Mutations in a minibinder against a YcgL domain-containing protein

The target is a YcgL domain-containing protein from Planctomycetota.

Target sequence: MQPFHVYLYGPSQGPIATSFEDAADRLEQEPRLHFEPDGSFVWSLDAKEQIYGMLYDAQQQLQYVDLQGHCRLEIWQRLIVAIAGESADKCEVMVIPSRELKDLQAFERSKWGPLD

Starting binder sequence: GYELGHNVFRNFDGRFLTIVFFAVVEAENGEEVIISIIVKIILSPENRVLSIRYTPFVLFEVEVPEGEIQEIIEEIIEDVKEELPEVIEEALQ

Predicted structure:
């Protein structure tokens, strides 16, 4: 499993349609996720499946999220829903360091193979 | 004994360094205690260490006495402290 480093955005590198507080509340509900008030979190699932994240907001509007780590596709999908809520399917990913922008399906295909 | 691995994460502005150490330790009753030590490091603009915080996180509920879990955590943290200077130096290169 190859590690990822991405910035998660809303449509067209725009803000994610949720607040910092709502994203934090959803993230804090994950039992193996350690969330801190500064917007950073670590989701440790086992010895080889760990994710670091950092929420960046402006005036409580979530702007983007720095995500680094590696996990199964199922965990990735749960994470995106926890961060973005009902806006999850509209998010886009900027791959770091290339800064290539991909929609979620394209990114997931590149990382975990074809989706049916 | 146990093996101690880690992953290094650095936030975009570069002033926080997060190092997640991971260990699997066999308790006296034969159960595996799976622990992450989350080390959050605050850096000055010149990359000097200003503070270090250690947060142990037991990944799964186990039937192991709390006193033994605490002893396991303390041993792991001591090993983390021993490795940490080299891990930090490598991360800042």
């Amino acid at each position: 499993m190859q590690p990822f480093h991405v910035y998660l955005y809303g449509p067209s590198q725009g803000p994610i349609a949720t607040s910092f507080e709502d994203a934090a509340d959803r993230l804090e509900q994950e039992p193996r996720l350690h969330f801190e008030p500064d917007g950073s979190f670590v989701w440790s699932l086992d010895a080889k499946e760990q994710i670091y994240g950092m929420l960046y907001d402006a005036q409580q509007q979530l702007q983007y999220v720095d995500l680094q780590g590696h996990c199964r596709l199922e965990i990735w999908q749960r994470l995106i829903v926890a961060i973005a809520g009902e806006s999850a399917d509209k998010c886009e990913v900027m791959v770091i360091p290339s800064r290539e922008l991909k929609d979620l399906q394209a990114f997931e295909r590149s990382k975990w193979g074809p989706l049916d | 004994g146990y093996e101690l691995g880690h992953n290094v994460f650095r936030n975009f502005d570069g002033r926080f360094l997060t190092i997640v150490f991971f260990a699997v330790v066999e308790a006296e009753n034969g159960e595996e205690v799976i622990i992450s030590i989350i080390v959050k490091i605050i850096l000055s603009p010149e990359n000097r260490v200003l503070s270090i915080r250690y947060t142990p996180f037991v990944l799964f509920e186990v039937e192991v006495p709390e006193g033994e879990i605490q002893e396991i955590i303390e041993e792991i943290i001591e090993d983390v402290k021993e490795e940490l200077p080299e891990v930090i130096e490598e991360a800042l290169q």

Every structure and outcome here reflects a computed view of the interface, not a laboratory measurement.

1. Q: Binder F57, on strand 4, rests against target R32. In which direction, if any, does predicted binding move with F to M at position 57? A: Predicted binding improves, and this variant becomes the parent sequence, the basis for further mutations. M57 also lies against target R32, so the contacts do not explain the gain. A flexible methionine may fit there more easily than a rigid ring.

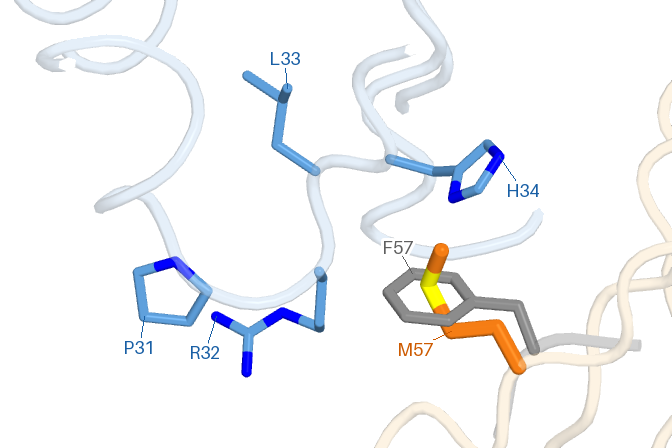
F to M at position 57 beside target R32, L33 and H34, with the old side chain gray, the new one orange and target residues blue. Only one of the repeated predictions is pictured each time, with dashes for its possible hydrogen bonds; some don't hold up in repeat predictions, and the text doesn't count them.

2. Q: Binder N7 hydrogen-bonds to target Q50, V20 touches target V42 and Q50, and I38 meets target H34 and V42. Do N to S at position 7, V to F at position 20 and I to V at position 38 make a better binder? A: No, a far worse one is predicted, with no reliable placement on the target. The ring may crowd the interface while the shorter side chains weaken contacts, but their effects cannot be separated.

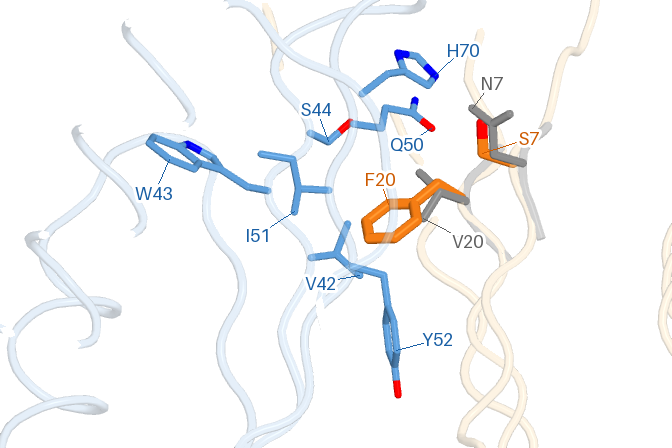
V to F at position 20 and N to S at position 7, overlaid on the parent pose near target V42 and Q50.

3. Q: Binder T55, on strand 4, touches target H34. How does binding shift, if at all, with T to R at position 55? A: The predicted shift is downward. R55 hydrogen-bonds to target H34 and forms a salt bridge with E36, which leaves the decline unexplained. Binder K40 and R53 already pair with target E36, so another positive charge may be unwelcome.

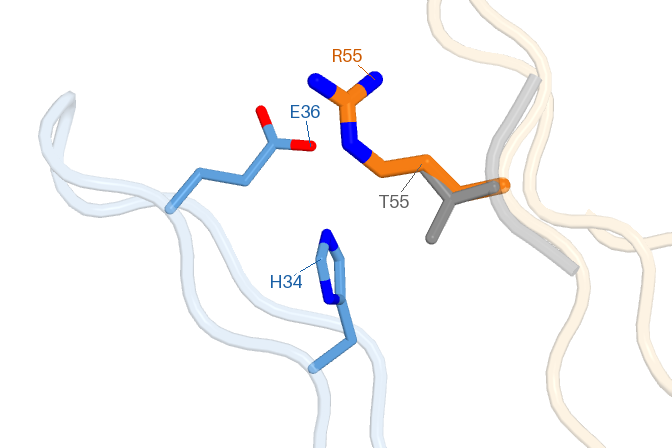
T to R at position 55, with target H34 and E36.

4. Q: Binder M57 lies against target R32. Is binding preserved, improved or reduced following M to I at position 57? A: Reduced, in the prediction. I57 contacts target H34 instead of R32. Isoleucine branches close to the backbone and may lack the reach and flexibility of methionine.

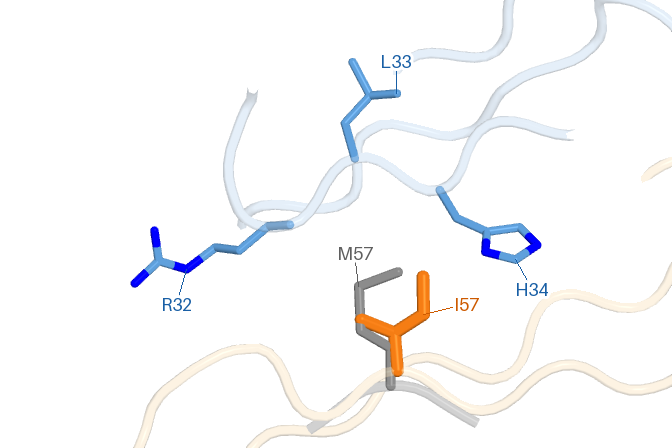
M to I at position 57, with target R32, L33 and H34.

5. Q: Binder N7 hydrogen-bonds to target Q50, and F16 covers target S40, Y52 and M54. Binder K40 forms salt bridges with target E36 and D38 and hydrogen-bonds to S40. Tighter or looser binding after N to F at position 7, F to I at position 16 and K to L at position 40? A: Much looser, as modelled, and the bound arrangement is uncertain. Removing the charge that faces the target's acidic patch is a plausible cause, though the other mutations may contribute.

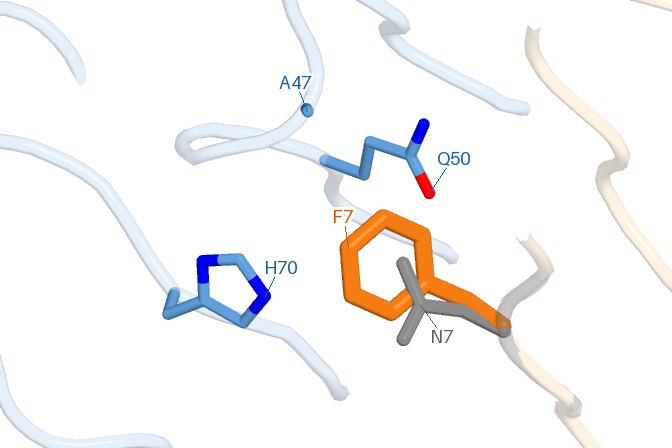
N to F at position 7, overlaid on the parent pose near target A47, Q50 and H70.

6. Q: Binder R10 makes a backbone hydrogen bond to target Q68, N11 grazes target Y52, Y56 and D66, and M57 meets target R32. Do R to K at position 10, N to L at position 11 and M to Q at position 57 hurt or help? A: They hurt predicted binding. K10 keeps the backbone bond, L11 contacts target Y52 and M54, and Q57 hydrogen-bonds to the backbone of target R32. However, binder F12 leaves target Y7, and binder S36 loses its bond to target S44. These losses may outweigh the new contacts.

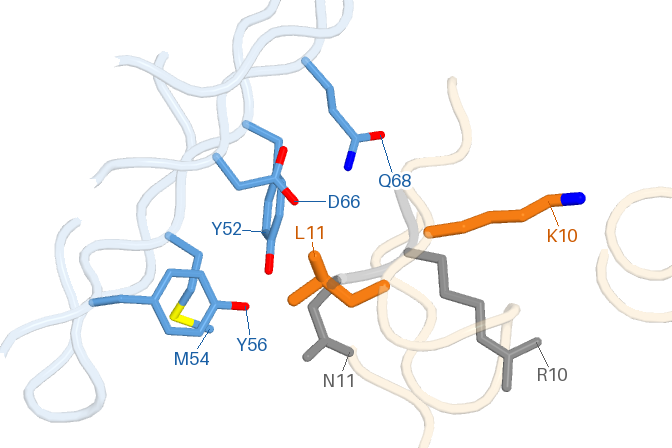
N to L at position 11 and R to K at position 10, with target Y52, M54 and Q68.

7. Q: Binder F12, in a loop, leans on target Y7. Which way does binding move with F to A at position 12? A: Predicted binding is about the same, so the parent sequence stays. A12 touches target Y7 and Y56 and makes backbone hydrogen bonds to Y56 and D66, while binder N11 gains a bond to target Y56. These may compensate for the missing ring.

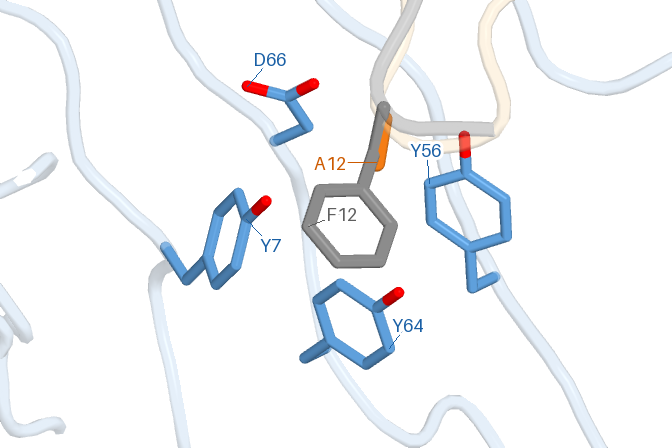
F to A at position 12, with target Y7, Y56 and D66.

8. Q: Binder N11 skims target Y52, Y56 and D66, K40 engages target E36, D38 and S40, and F60 brushes target R32 and L45. Do N to I at position 11, K to N at position 40 and F to K at position 60 make a better binder? A: No, a much worse one is predicted. I11 meets target Y52, N40 hardly reaches target E36, and K60 has no lasting partner. Binder F12 and L59 also lose their packing against target Y7 and R32, respectively. The missing salt bridges are a likely cause, though not an isolated one.

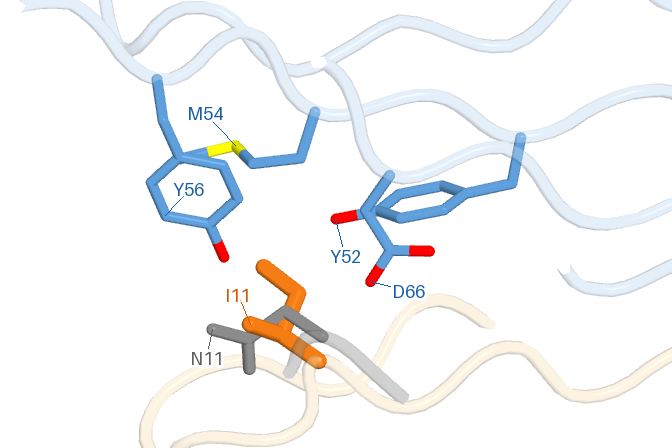
N to I at position 11, with target Y52, M54, Y56 and D66.

9. Q: Binder F12 rests on target Y7, I34 on strand 3 has no consistent target contact, and F60 brushes target R32 and L45. How does binding shift with F to A at position 12, I to E at position 34 and F to N at position 60? A: Predicted binding shifts upward, and all three mutations enter the parent sequence. E34 forms a salt bridge with target R32, A12 and N60 make only glancing contacts, and binder M57 gains contact with target L33. The new charge pair may drive the gain, since A12 alone changes little, but N60 could share the credit.

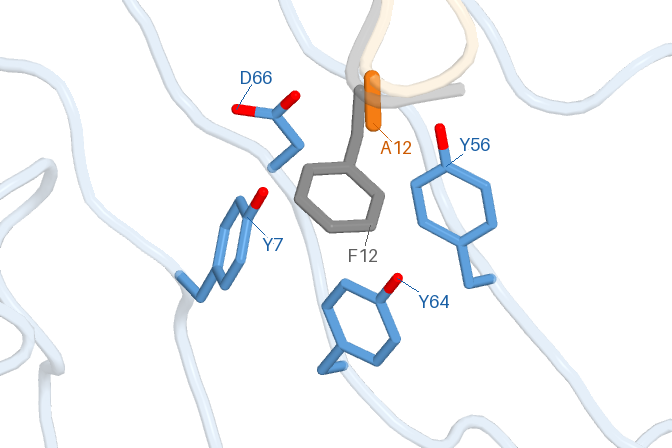
F to A at position 12, with target Y7, Y56, Y64 and D66.

10. Q: Binder A12 grazes target Y7, Y56 and D66, and S36 hydrogen-bonds to target S44. Binder L59 sits against target R32 and S44, with a backbone bond to R32. Is binding preserved, improved or reduced following A to L at position 12, S to G at position 36 and L to D at position 59? A: Predicted binding is greatly reduced. L12 meets target Y7 and Y64, G36 loses contact, D59 forms a salt bridge with target R32, and binder M57 leaves target L33. The charge pair may not repay the lost packing, and glycine may loosen strand 3.

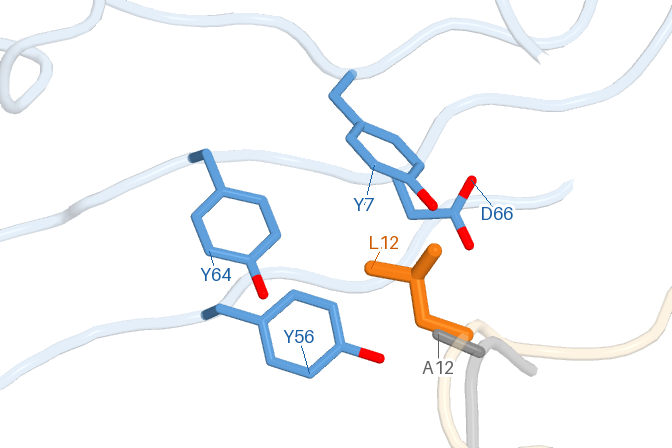
A to L at position 12, with target Y7 and Y64.

11. Q: Binder K40, on strand 3, pairs with target E36 and D38 and hydrogen-bonds to S40. Tighter or looser binding after K to D at position 40? A: Far looser, by prediction, and no dependable complex emerges. Aspartate probably repels the acidic residues that lysine attracts. Together with the leucine and asparagine variants, this suggests a need for positive charge here.

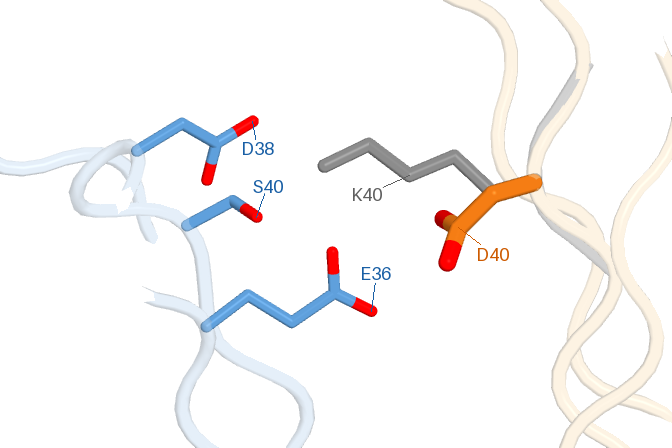
K to D at position 40, overlaid on the parent pose near target E36, D38 and S40.

12. Q: Binder T18, on strand 2, touches target Y52. Does T to W at position 18 hurt or help? A: It hurts modelled binding. W18 spreads across target H34, E36, S40, V42 and Y52, and binder F16 gains contact with target S40, but binder M57 loses target L33 and H34. The bulky ring may act as a wedge, adding local contact while disturbing the fit elsewhere.

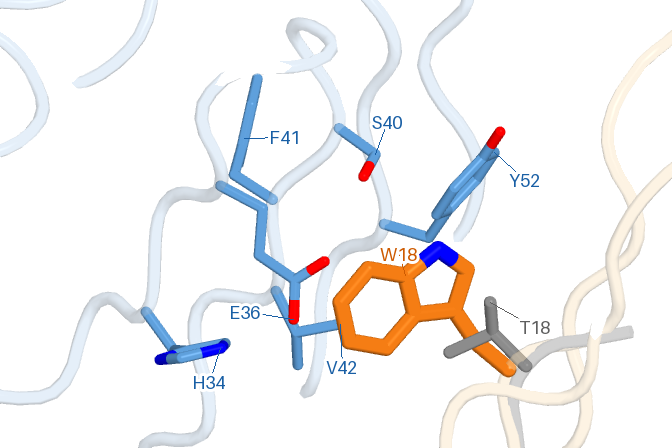
T to W at position 18, with target H34, E36, S40, V42 and Y52.

13. Q: Binder F9, on strand 1, lies against target Y52 and Q68. In which direction does binding move with F to L at position 9? A: Predicted binding deteriorates sharply. L9 retains target Y52 but loses Q68, and binder M57 loses target L33. Hydrophobicity alone seems insufficient where a flat ring can span neighboring target side chains.

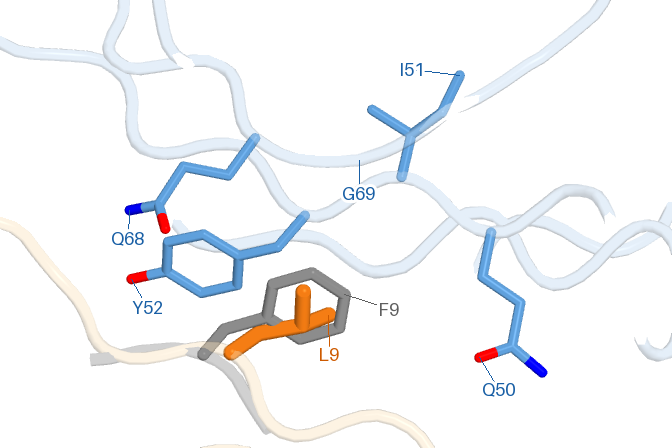
F to L at position 9, with target Q50, Y52 and Q68.

14. Q: Starting again from binder F9 against target Y52 and Q68, does F to Q at position 9 make a better binder? A: No, a far worse one is predicted. Q9 still touches both residues, while binder V20 gains target Y52 and binder M57 loses target L33. Reaching the same partners is apparently not enough, which points to the aromatic ring itself.

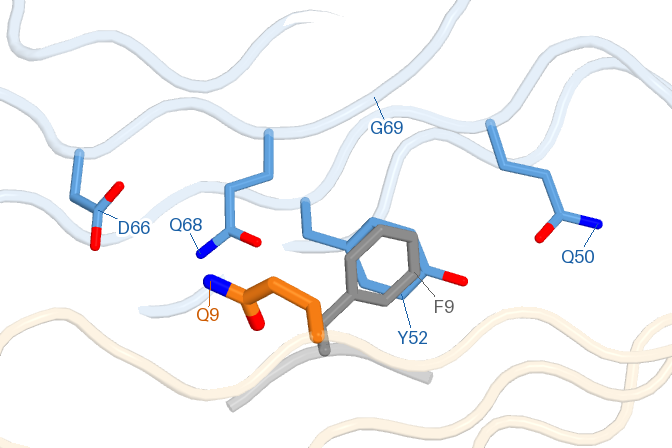
F to Q at position 9, with target Q50, Y52 and Q68.

15. Q: Binder G5, on strand 1, has no regular contact with the target. How does binding shift, if at all, with G to T at position 5? A: Computed binding shifts upward, and T5 joins the parent sequence. It only grazes target A47, too little to explain the gain. Threonine favors strand structure much more than glycine does, so it may steady the binder.

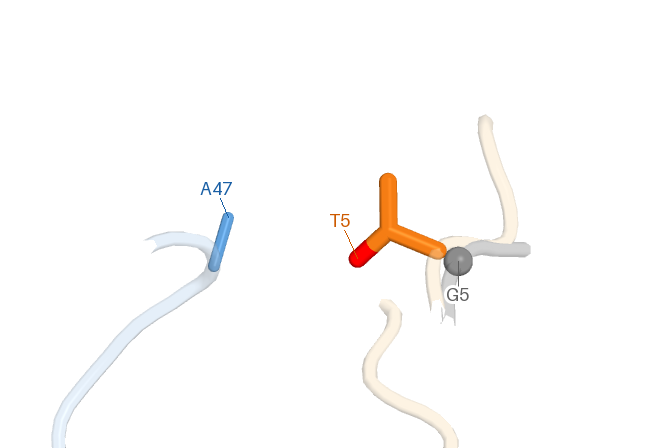
G to T at position 5, with target A47.

16. Q: Binder V20 touches target V42, E34 pairs with target R32, and S36 hydrogen-bonds to target S44. Is binding preserved, improved or reduced following V to F at position 20, E to R at position 34 and S to E at position 36? A: Predicted binding is severely reduced, with no trustworthy binding geometry. R34 may repel target R32, and the larger F20 and E36 of the binder may crowd the interface, but no single mutation can be blamed.

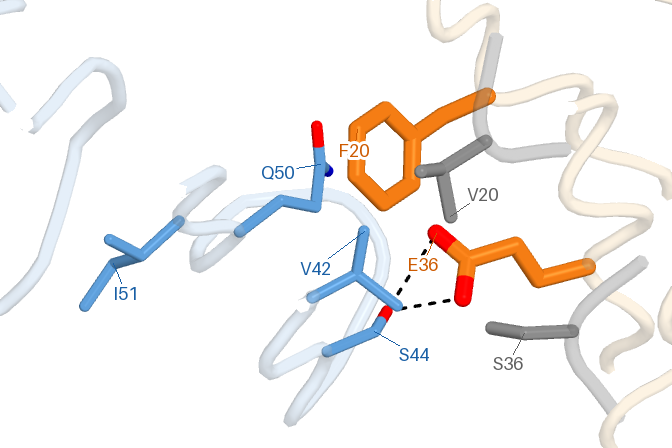
V to F at position 20 and S to E at position 36, with target V42, S44 and Q50.

17. Q: Binder R10 makes a backbone hydrogen bond to target Q68. Tighter or looser binding after R to N at position 10? A: Neither, really, in the prediction, and the parent sequence keeps R10. N10 makes the same bond, and binder N11 gains hydrogen bonds to target Y52 and Y56. The backbone contact also survives with lysine, so it probably depends little on the side chain.

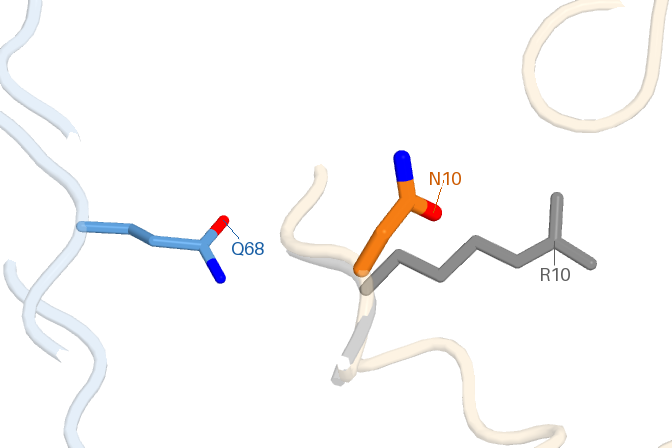
R to N at position 10, with target Q68.

18. Q: Binder T5 grazes target A47, F9 lies against target Q50, Y52 and Q68, and R53 forms a salt bridge with target E36. Do T to S at position 5, F to Y at position 9 and R to S at position 53 hurt or help? A: Neither, as predicted binding is about the same, and the parent sequence stays. S5 still brushes target A47, and Y9 keeps the ring's contacts while adding a hydrogen bond to target Q50. S53 loses the salt bridge, and binder S36 loses its bond to target S44. Those interactions may be dispensable, or gains and losses may cancel.

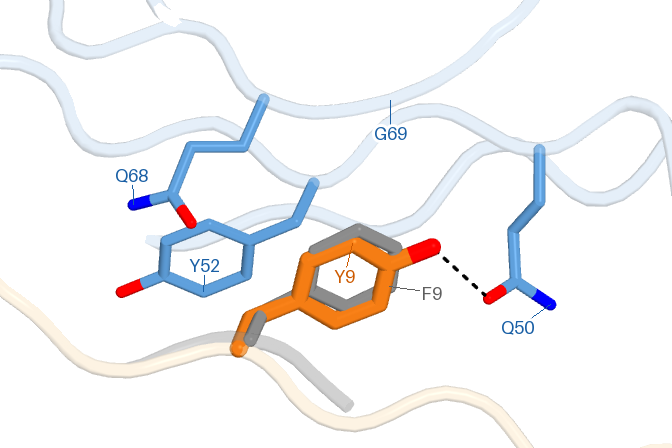
F to Y at position 9, with target Q50, Y52 and Q68.

The best design overall is variant 15, which is predicted to bind far better than the start. It carries G to T at position 5, F to A at position 12, I to E at position 34, F to M at position 57 and F to N at position 60.

Final binder sequence: GYELTHNVFRNADGRFLTIVFFAVVEAENGEEVEISIIVKIILSPENRVLSIRYTPMVLNEVEVPEGEIQEIIEEIIEDVKEELPEVIEEALQ

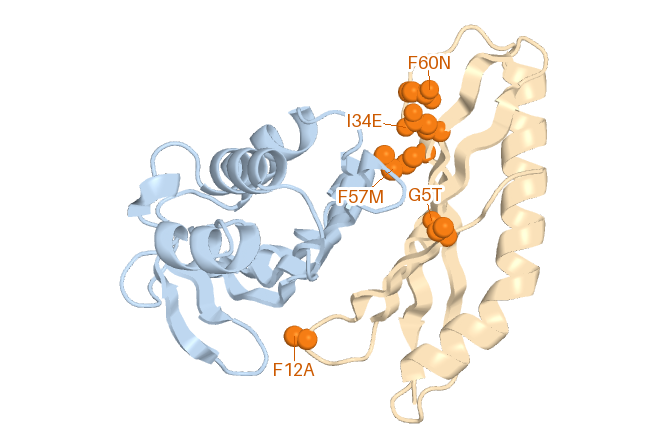
The whole final complex, with the target pale blue, the binder pale orange and side chains that differ from the start as orange spheres.

Against this target, the predictions most clearly favor an aromatic ring at binder position 9, over target Q50, Y52 and Q68, and lysine at position 40, facing target E36 and D38. Around target R32, they favor flexible methionine at binder position 57 and, on evidence from combined mutations, glutamate at 34 and leucine at 59. Compact binder residues T18, V20, S36, I38 and T55 fill out the interface along the target's strands, and threonine is preferred to glycine at position 5. Binder positions 10 and 12 tolerate some change.

The predictions disfavor removing the binder's ring at position 9, losing or reversing its charge at 40, and placing tryptophan at 18 or arginine at 55, even though those larger side chains add contacts.